# Strand pairing on a bacterial DUF4382 domain: worked questions

## The site

The target is a DUF4382 domain-containing protein from Bacteria. The binder is a minibinder of 94 residues.

Target sequence: MHLDFAVVSDYALVDQAGKISVLGIFQHIWVQQFPAMHPRLHLVLRLKGKRTEIGEHGVQIHLADEQGIEILGGSGQVSFAEPPAGVVDIEAAAILVFDVPFPHPGLYRFQITIDGEEKATVPITVSQVPAGGGGGGGREQQTPLN

Starting binder sequence: NYYYVYYFFITYVREVIGVDEDGRRRIRLRLRLIIVIAARGDDGDYYYYYYAEPEEEVEVDEDEVEEVKRRYRRRLRRVFRRVLRRFRRRFRRQ

In silico complex, binder last:
Amino acid sequence: MHLDFAVVSDYALVDQAGKISVLGIFQHIWVQQFPAMHPRLHLVLRLKGKRTEIGEHGVQIHLADEQGIEILGGSGQVSFAEPPAGVVDIEAAAILVFDVPFPHPGLYRFQITIDGEEKATVPITVSQVPAGGGGGGGREQQTPLN
Amino acid sequence: NYYYVYYFFITYVREVIGVDEDGRRRIRLRLRLIIVIAARGDDGDYYYYYYAEPEEEVEVDEDEVEEVKRRYRRRLRRVFRRVLRRFRRRFRRQ
């Protein structure tokens, strides 16, 4: 069992044909000030395996800062029933949505583990927008209105 | 006939909100249960069912965090069985 891809994005969906669409893939967030909150951050995983991997697979997800301090996580499982005859691969899309607190600037990493083995690391760099100097086309994240 | 893939997760966001006199950390957890059931029919149809409960907030000492997660995992299994049964009834061929 492996990940075909793992990304962070603005949005994702699975359509009526079973195709996944992922919109606004990013690895950098620009914020006005800290602490910041990034609403509805999408973690999108495409799991793939062989017919011999039918059944349950444990999945663990952790987001941590550079010092290893955990910000969020998840644990659960993906289960594949036996596919129809002629289907040689098994696959699933997992779309997980988080409201993520970022207490300080720096590099954060999602770490994804399947069946006890690390399968992917997804980096996110979070930076403060420079005061008075910025006119760039970078991604800006503001504190949401409540 | 339908081919089923399903996943179910506990997710949580963890914030340290204080430290007591003994150095024990006080934690705010925001927890959610997520269940997804995907079914592909032999006619090519695809059904995707997403279920998530509202996020719940709990404030505990750091040494209680794993117990809270265990309680949510037990709840997740109960909810998953109900959701799966309801989903299968909707798509059963009889």

Every statement about binding below comes from computed structures and computed comparisons, not from laboratory measurement.

In the starting model, strand 1 of the binder lies beside a target strand. The backbones of binder residues Y4, Y6, F8, I10, Y12 and R14 hydrogen-bond to the backbones of target residues A81, S79, Q77, S75, G73 and I71, in that order. Between them, binder Y7, F9, T11 and V13 reach target residues that include V78, A94, V59, F98 and L72. Binder strand 3 adds Y46 and Y48 near target V14, and helix 1 adds R73 near target S75.

Each candidate below is compared with the parent sequence, the best design so far. A candidate becomes the new parent only if its predicted binding is improved; otherwise its mutations are dropped.

## Strand 1 and its neighbours, strands 2 and 3

Q: A candidate carries Y7F and V13Q in strand 1 and I34F in strand 2. How does it compare with the parent?

A: Y7F, V13Q and I34F together are predicted to destabilize the complex. Y7 packs against target V78 and A94 and its side chain hydrogen-bonds to the backbone of I95; F7 keeps the packing but loses that bond. Q13 still touches L72 and P101 and gains a bond to the backbone of D99, while F34 packs against L96 more fully than I34. The missing hydroxyl of F7 may contribute, but the three changes are not separated.

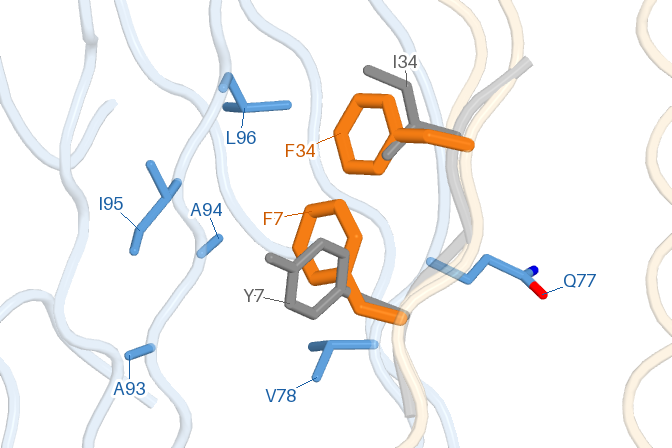
Y7F and I34F near target residues V78, A94, I95 and L96, with the old side chains in gray, the new ones in orange and the target's residues in blue. The close-ups each come from a single predicted structure, whose polar contacts are dashed; only those that persist from model to model count as bonds in the text.

Q: Y46V changes one residue in strand 3. What does the smaller side chain do?

A: Predicted binding is essentially unchanged with Y46V. Y46 lies against target V14, A17 and G18. V46 gives up V14 and A17, keeps G18, and gains contact with Q16, including a backbone-to-backbone hydrogen bond. The new contacts at Q16 plausibly offset the lost aromatic surface.

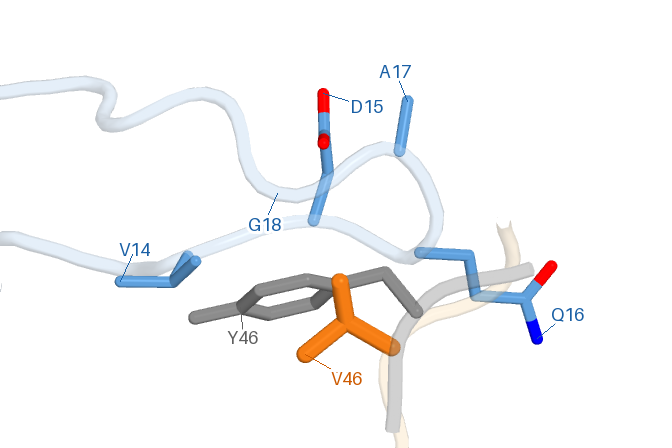
Y46V beside target residues V14, Q16, A17 and G18.

Q: The next candidate combines F8Y and E15W in strand 1 with Y46Q in strand 3. Is it an advance?

A: No: F8Y, E15W and Y46Q together reduce predicted binding. Y8 keeps the backbone pairing with target Q77 and adds a side-chain hydrogen bond there, and W15 still packs against P101, as E15 does. Q46 retains only A17 from the contacts of Y46. The contacts do not clearly explain the result, and no single mutation can be blamed.

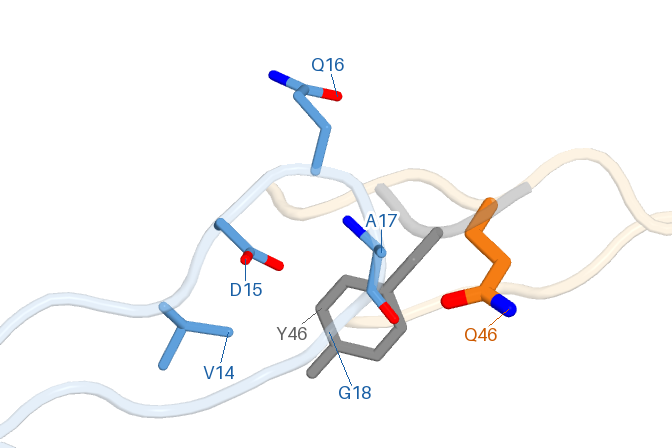
Y46Q beside target residues V14, A17 and G18.

Q: What if F8, in strand 1, becomes leucine on its own?

A: F8L leaves predicted binding about where it was. Both side chains pack against target Q77, and the backbone hydrogen bond to Q77 remains. Nearby, Y7 loses its bond to the backbone of I95 but touches A92. A likely reading is that either nonpolar side chain can cover Q77.

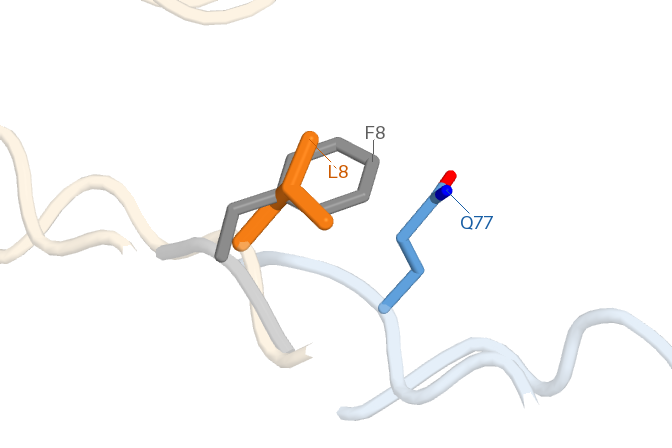
F8L at target residue Q77.

## Strand 1 and helix 1

Q: Y7R puts a positive charge in strand 1. Does the site accept it?

A: The prediction shows no real change for Y7R. Y7 packs against target V78 and A94 and bonds to the backbone of I95. R7 keeps both packing contacts, adds A93, and bonds to the backbone of A93 instead. Arginine is long and polar, so it can plausibly replace one hydrogen bond with another.

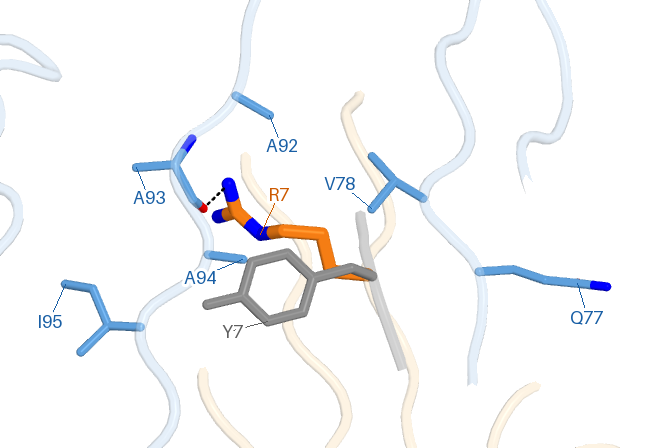
Y7R among target residues V78, A93, A94 and I95.

Q: Now Y3N and R14D in strand 1 are joined by K69R in helix 1. What follows?

A: The trio Y3N, R14D and K69R is predicted to destabilize the complex strongly. Y3 packs against target A81, E82, P83 and P84, whereas N3 reaches only P84. R14 pairs through its backbone with I71; D14 lacks that bond and sits near E70, another negative charge. R69 does form a salt bridge with E70. Repulsion between D14 and E70 is a plausible part of the loss, though the shares are unknown.

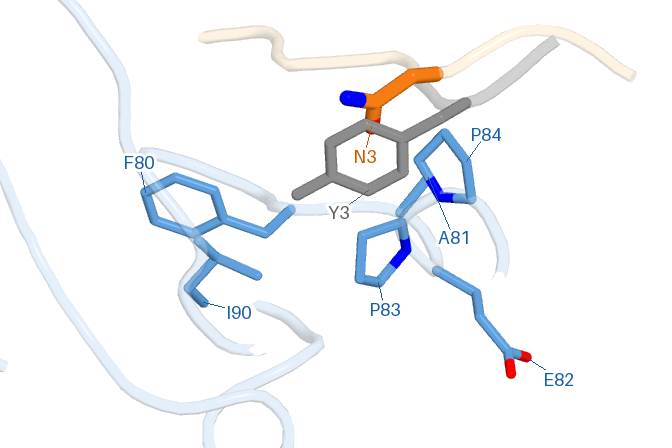
Y3N near target residues A81, E82, P83 and P84.

Q: How does Y4W, near the start of strand 1, fare alone?

A: Y4W gives predicted binding on a par with the parent. Y4 and W4 both use their backbone to hydrogen-bond with the backbone of target A81, and neither side chain adds a notable contact. With the backbone doing the work, a larger aromatic ring probably matters little here.

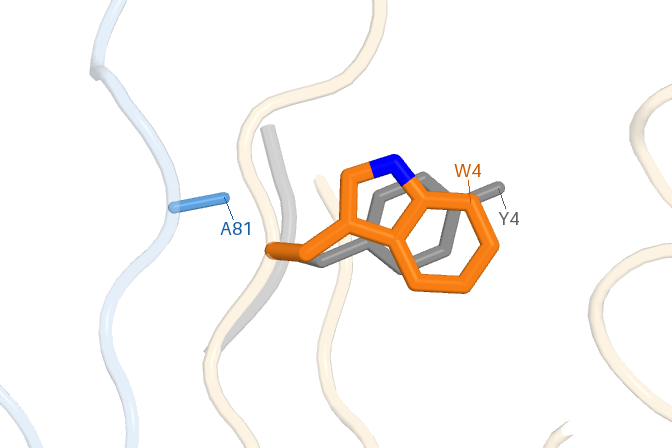
Y4W at target residue A81.

Q: F8I revisits strand 1 with a branched side chain. What changes?

A: Very little: predicted binding is unchanged with F8I. Like F8, I8 packs against target Q77 and keeps the backbone hydrogen bond to it. An aromatic ring seems unnecessary for this contact.

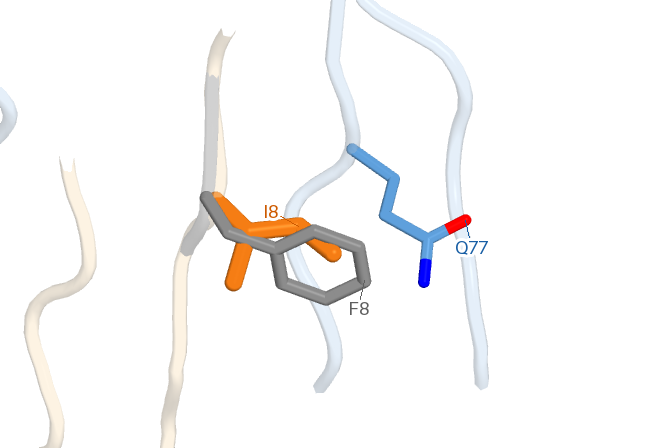
F8I at target residue Q77.

Q: R73L removes a charge from helix 1. Is the arginine needed?

A: Not by this prediction, which puts R73L level with the parent. R73 hydrogen-bonds to target S75, and L73 cannot, keeping only slight contact. Elsewhere in the model, I10 packs against S75 and K69 forms a salt bridge with E70, which may compensate.

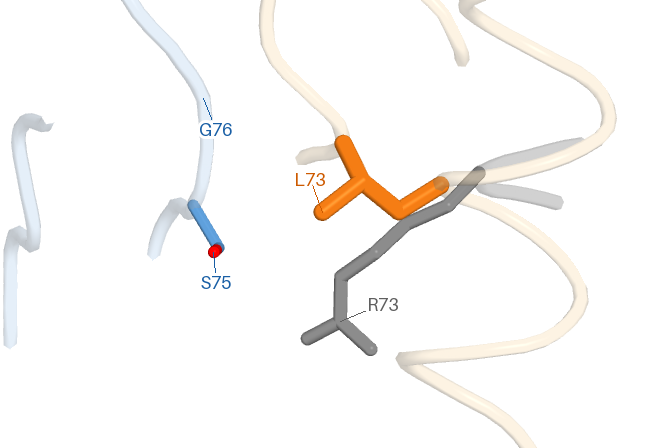
R73L near target residues S75 and G76.

## The middle of strand 1

Q: I10Y places a tyrosine midway along strand 1. What is its effect?

A: I10Y is predicted to stabilize the complex, and it is carried forward into the new parent. I10 meets target S75 through a backbone hydrogen bond. Y10 keeps that bond and also packs its side chain against S75. Around it, F9 reaches I61, T11 reaches G74 and Y12 hydrogen-bonds to H62. The larger aromatic surface is a reasonable explanation, and here the mutation stands alone.

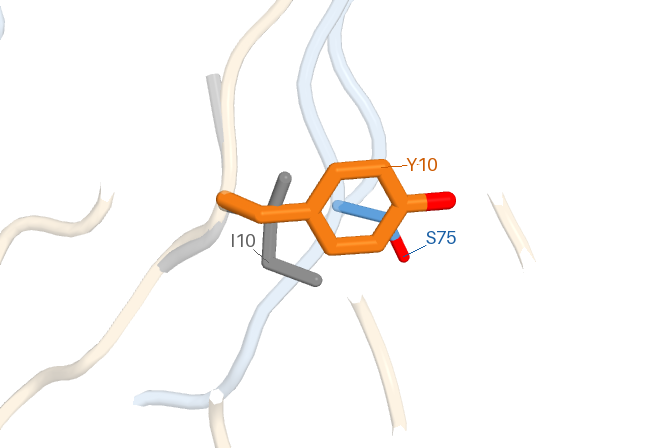
I10Y at target residue S75.

Q: With Y10 in place, a candidate adds F9M in strand 1 and R30I and R32F in strand 2. Does it gain?

A: F9M, R30I and R32F together reduce predicted binding. F9 packs against target V59, I61, S75, G76 and L96. M9 keeps S75, G76 and L96 and gains G74, but loses V59 and I61. I30 gives up a slight contact with D99 and P101, while F32 packs against F98. Losing the aromatic ring at F9 may hurt, but the strand 2 changes could also contribute.

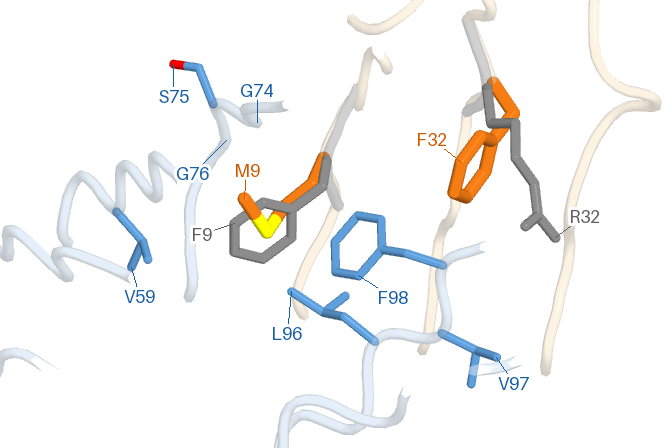
F9M and R32F near target residues V59, G76, L96 and F98.

Q: Y7E, Y12R and R14Q all fall in strand 1. How do they do together?

A: Y7E, Y12R and R14Q are predicted to destabilize the complex. E7 still packs against target V78 and A94 but loses the bond to the backbone of I95. Y12 hydrogen-bonds to H62 and E70 and packs against E70, L72 and G73; R12 forms a salt bridge with E70 but packs only against G73. Q14 keeps the backbone bond to I71. One attraction at E70 perhaps does not repay the contacts lost around it, though the trio is not separated.

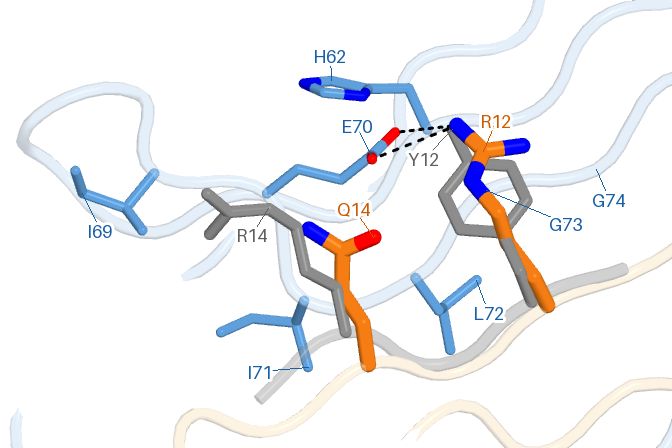
Y12R and R14Q near target residues H62, E70, I71, L72 and G73.

Q: F8A and F9Q in strand 1 come with R77N in helix 1. What is the consequence?

A: Predicted binding is strongly reduced by F8A, F9Q and R77N. A8 keeps the backbone bond to target Q77 but not the side-chain packing. Q9 has only light contact where F9 packs against V59, I61, S75, G76 and L96, and N77 loses a slight contact with E56 and Q77. A polar side chain is a poor match for nonpolar V59, I61 and L96, which may explain much of the loss.

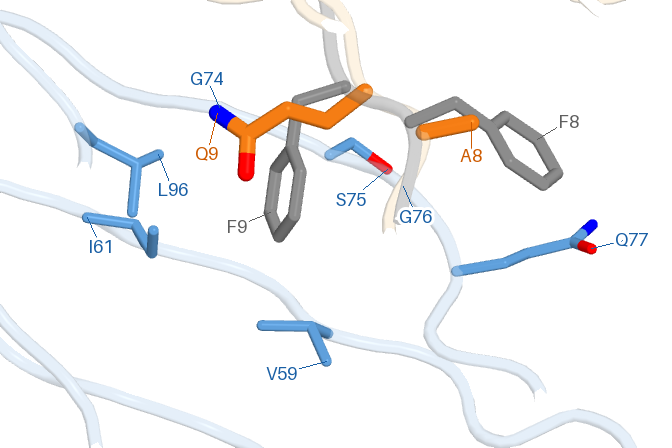
F8A and F9Q near target residues V59, I61, Q77 and L96.

Q: F8M, Y10R and Y12E alter three strand 1 residues whose backbones pair with the target. Can pairing alone hold the complex?

A: Apparently not: F8M, Y10R and Y12E are predicted to destabilize the complex by a wide margin. All three keep their backbone bonds, to target Q77, S75 and G73. However, M8 and R10 lose the side-chain packing on Q77 and S75, and E12 loses the hydrogen bonds to H62 and E70 and the packing on E70, L72 and G73. Glutamate is also a poor partner for acidic E70, a likely contributor among several.

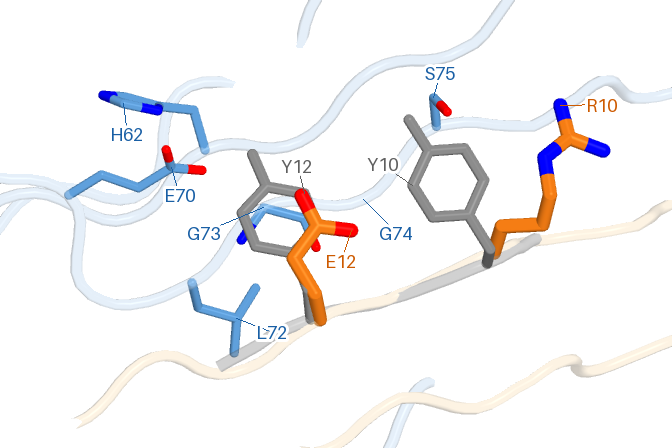
Y10R and Y12E near target residues H62, E70, G73 and S75.

## Strand 1 from end to end

Q: V5T and F8K in strand 1 are paired with Y72F in helix 1. Where does this candidate land?

A: Predicted binding is improved, so V5T, F8K and Y72F join I10Y in the new parent. K8 keeps the backbone bond and packing at target Q77 and adds a salt bridge with E56. T5 still packs against F80 but loses A92, and residue 72 has no steady target contact before or after. The opposite charges of K8 and E56 offer the simplest explanation, though F8K is not tested alone.

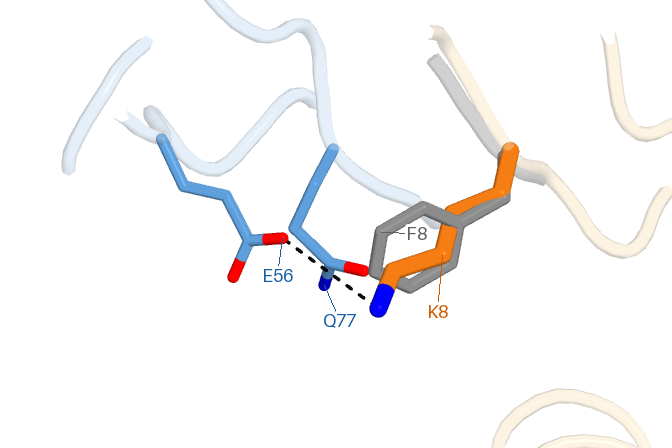
F8K near target residues E56 and Q77.

Q: Starting from that parent, what do Y4W, K8S and R14W in strand 1 do?

A: Y4W, K8S and R14W together reduce predicted binding. S8 keeps the backbone bond to target Q77 but loses the packing there and the salt bridge with E56. W4 pairs through its backbone with A81, and W14 keeps its backbone bond to I71 while adding packing. Serine is short and uncharged, so it cannot replace lysine at E56; that may outweigh the gains, but the mutations arrive together.

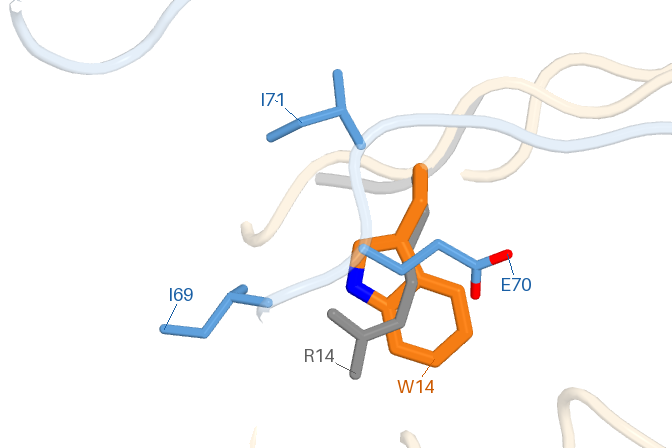
R14W near target residues I69, E70 and I71.

Q: K8R and R14E in strand 1 are combined with R40H in strand 2. Does the exchange pay?

A: It does not: K8R, R14E and R40H are predicted to destabilize the complex. R8 keeps the salt bridge with target E56 and adds a side-chain hydrogen bond to Q77. E14 keeps its backbone bond to I71 but sits near E70, and H40 loses R40's bond to the backbone of A17. Since R8 retains its contacts, the like charges of E14 and E70 are a more likely source of trouble, without being isolated.

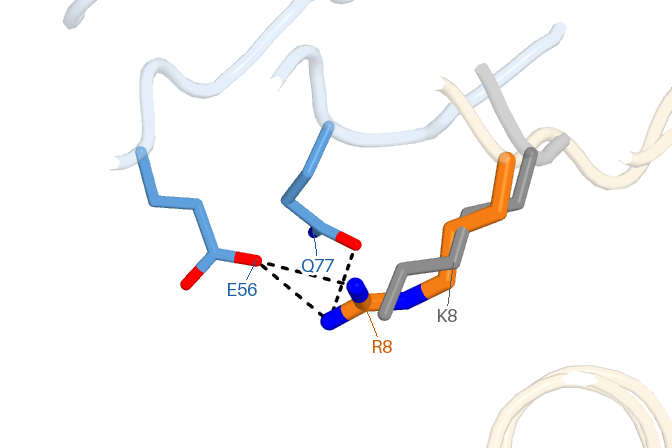
K8R near target residues E56 and Q77.

Q: Y6H tests a smaller ring in strand 1. Is tyrosine required?

A: Y6H leaves predicted binding essentially unchanged. Y6 hydrogen-bonds to target E56, packs against S79 and pairs with the backbone of S79. H6 loses only the bond to E56. K8 still has its salt bridge with E56, which may make the lost bond less important.

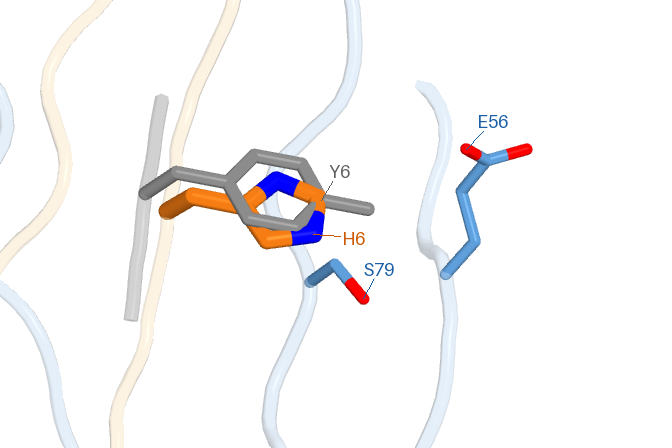
Y6H near target residues E56 and S79.

Q: V13Q, near the end of strand 1, now appears alone. What is the verdict?

A: Predicted binding is unchanged with V13Q. V13 packs against target L72 and P101, whereas Q13 gives up that packing and hydrogen-bonds to the backbone of D99. A polar contact seems to stand in for a nonpolar one.

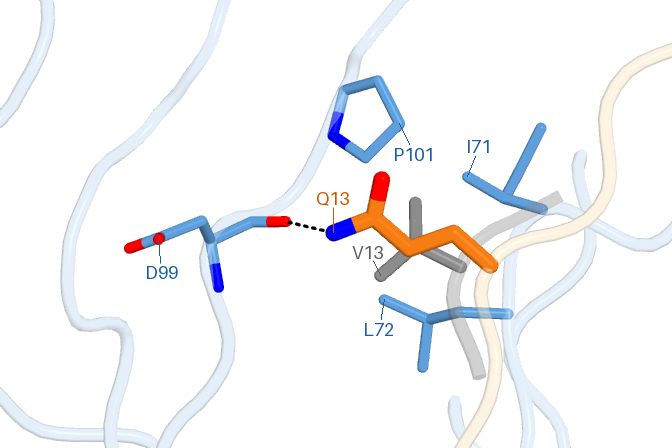
V13Q near target residues L72, D99 and P101.

## What this target wants from a binder

The best design overall carries V5T, F8K, I10Y and Y72F, and its predicted binding is better than that of the starting design.

Final binder sequence: NYYYTYYKFYTYVREVIGVDEDGRRRIRLRLRLIIVIAARGDDGDYYYYYYAEPEEEVEVDEDEVEEVKRRFRRRLRRVFRRVLRRFRRRFRRQ

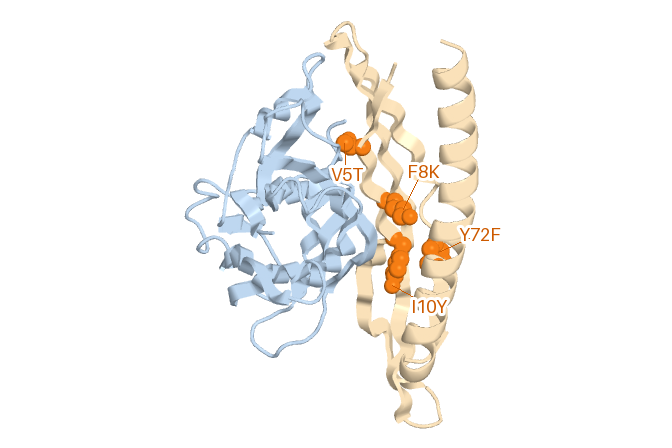
The whole final complex, with the target in pale blue, the binder in pale orange and the side chains that differ from the start as orange spheres.

The predictions favor a binder strand paired with target residues I71 to A81, but pairing alone is not enough. The clearest lesson is at position 10, where tyrosine over S75 improves predicted binding as a single mutation. Position 9 appears to want a large aromatic side chain against V59, I61 and L96; methionine and glutamine there both appear in weaker candidates, always with other changes. Position 12 favors tyrosine, which serves H62, E70, L72 and G73 together, with the same caution about combined mutations.

Position 8 tolerates leucine or isoleucine in place of phenylalanine. Lysine, which can pair with acidic E56, arrives in an improved trio, so its own share is likely but unproven. Positions 4, 6, 7, 13, 46 and 73 each accept at least one single substitution without a predicted change, which leaves room for variation but does not make every substitution safe.

The main thing to avoid is negative charge near E70: aspartate or glutamate at position 14, and glutamate at position 12, all occur in candidates with reduced predicted binding. The predictions also advise against small or polar side chains where the binder covers nonpolar target residues, above all at position 9.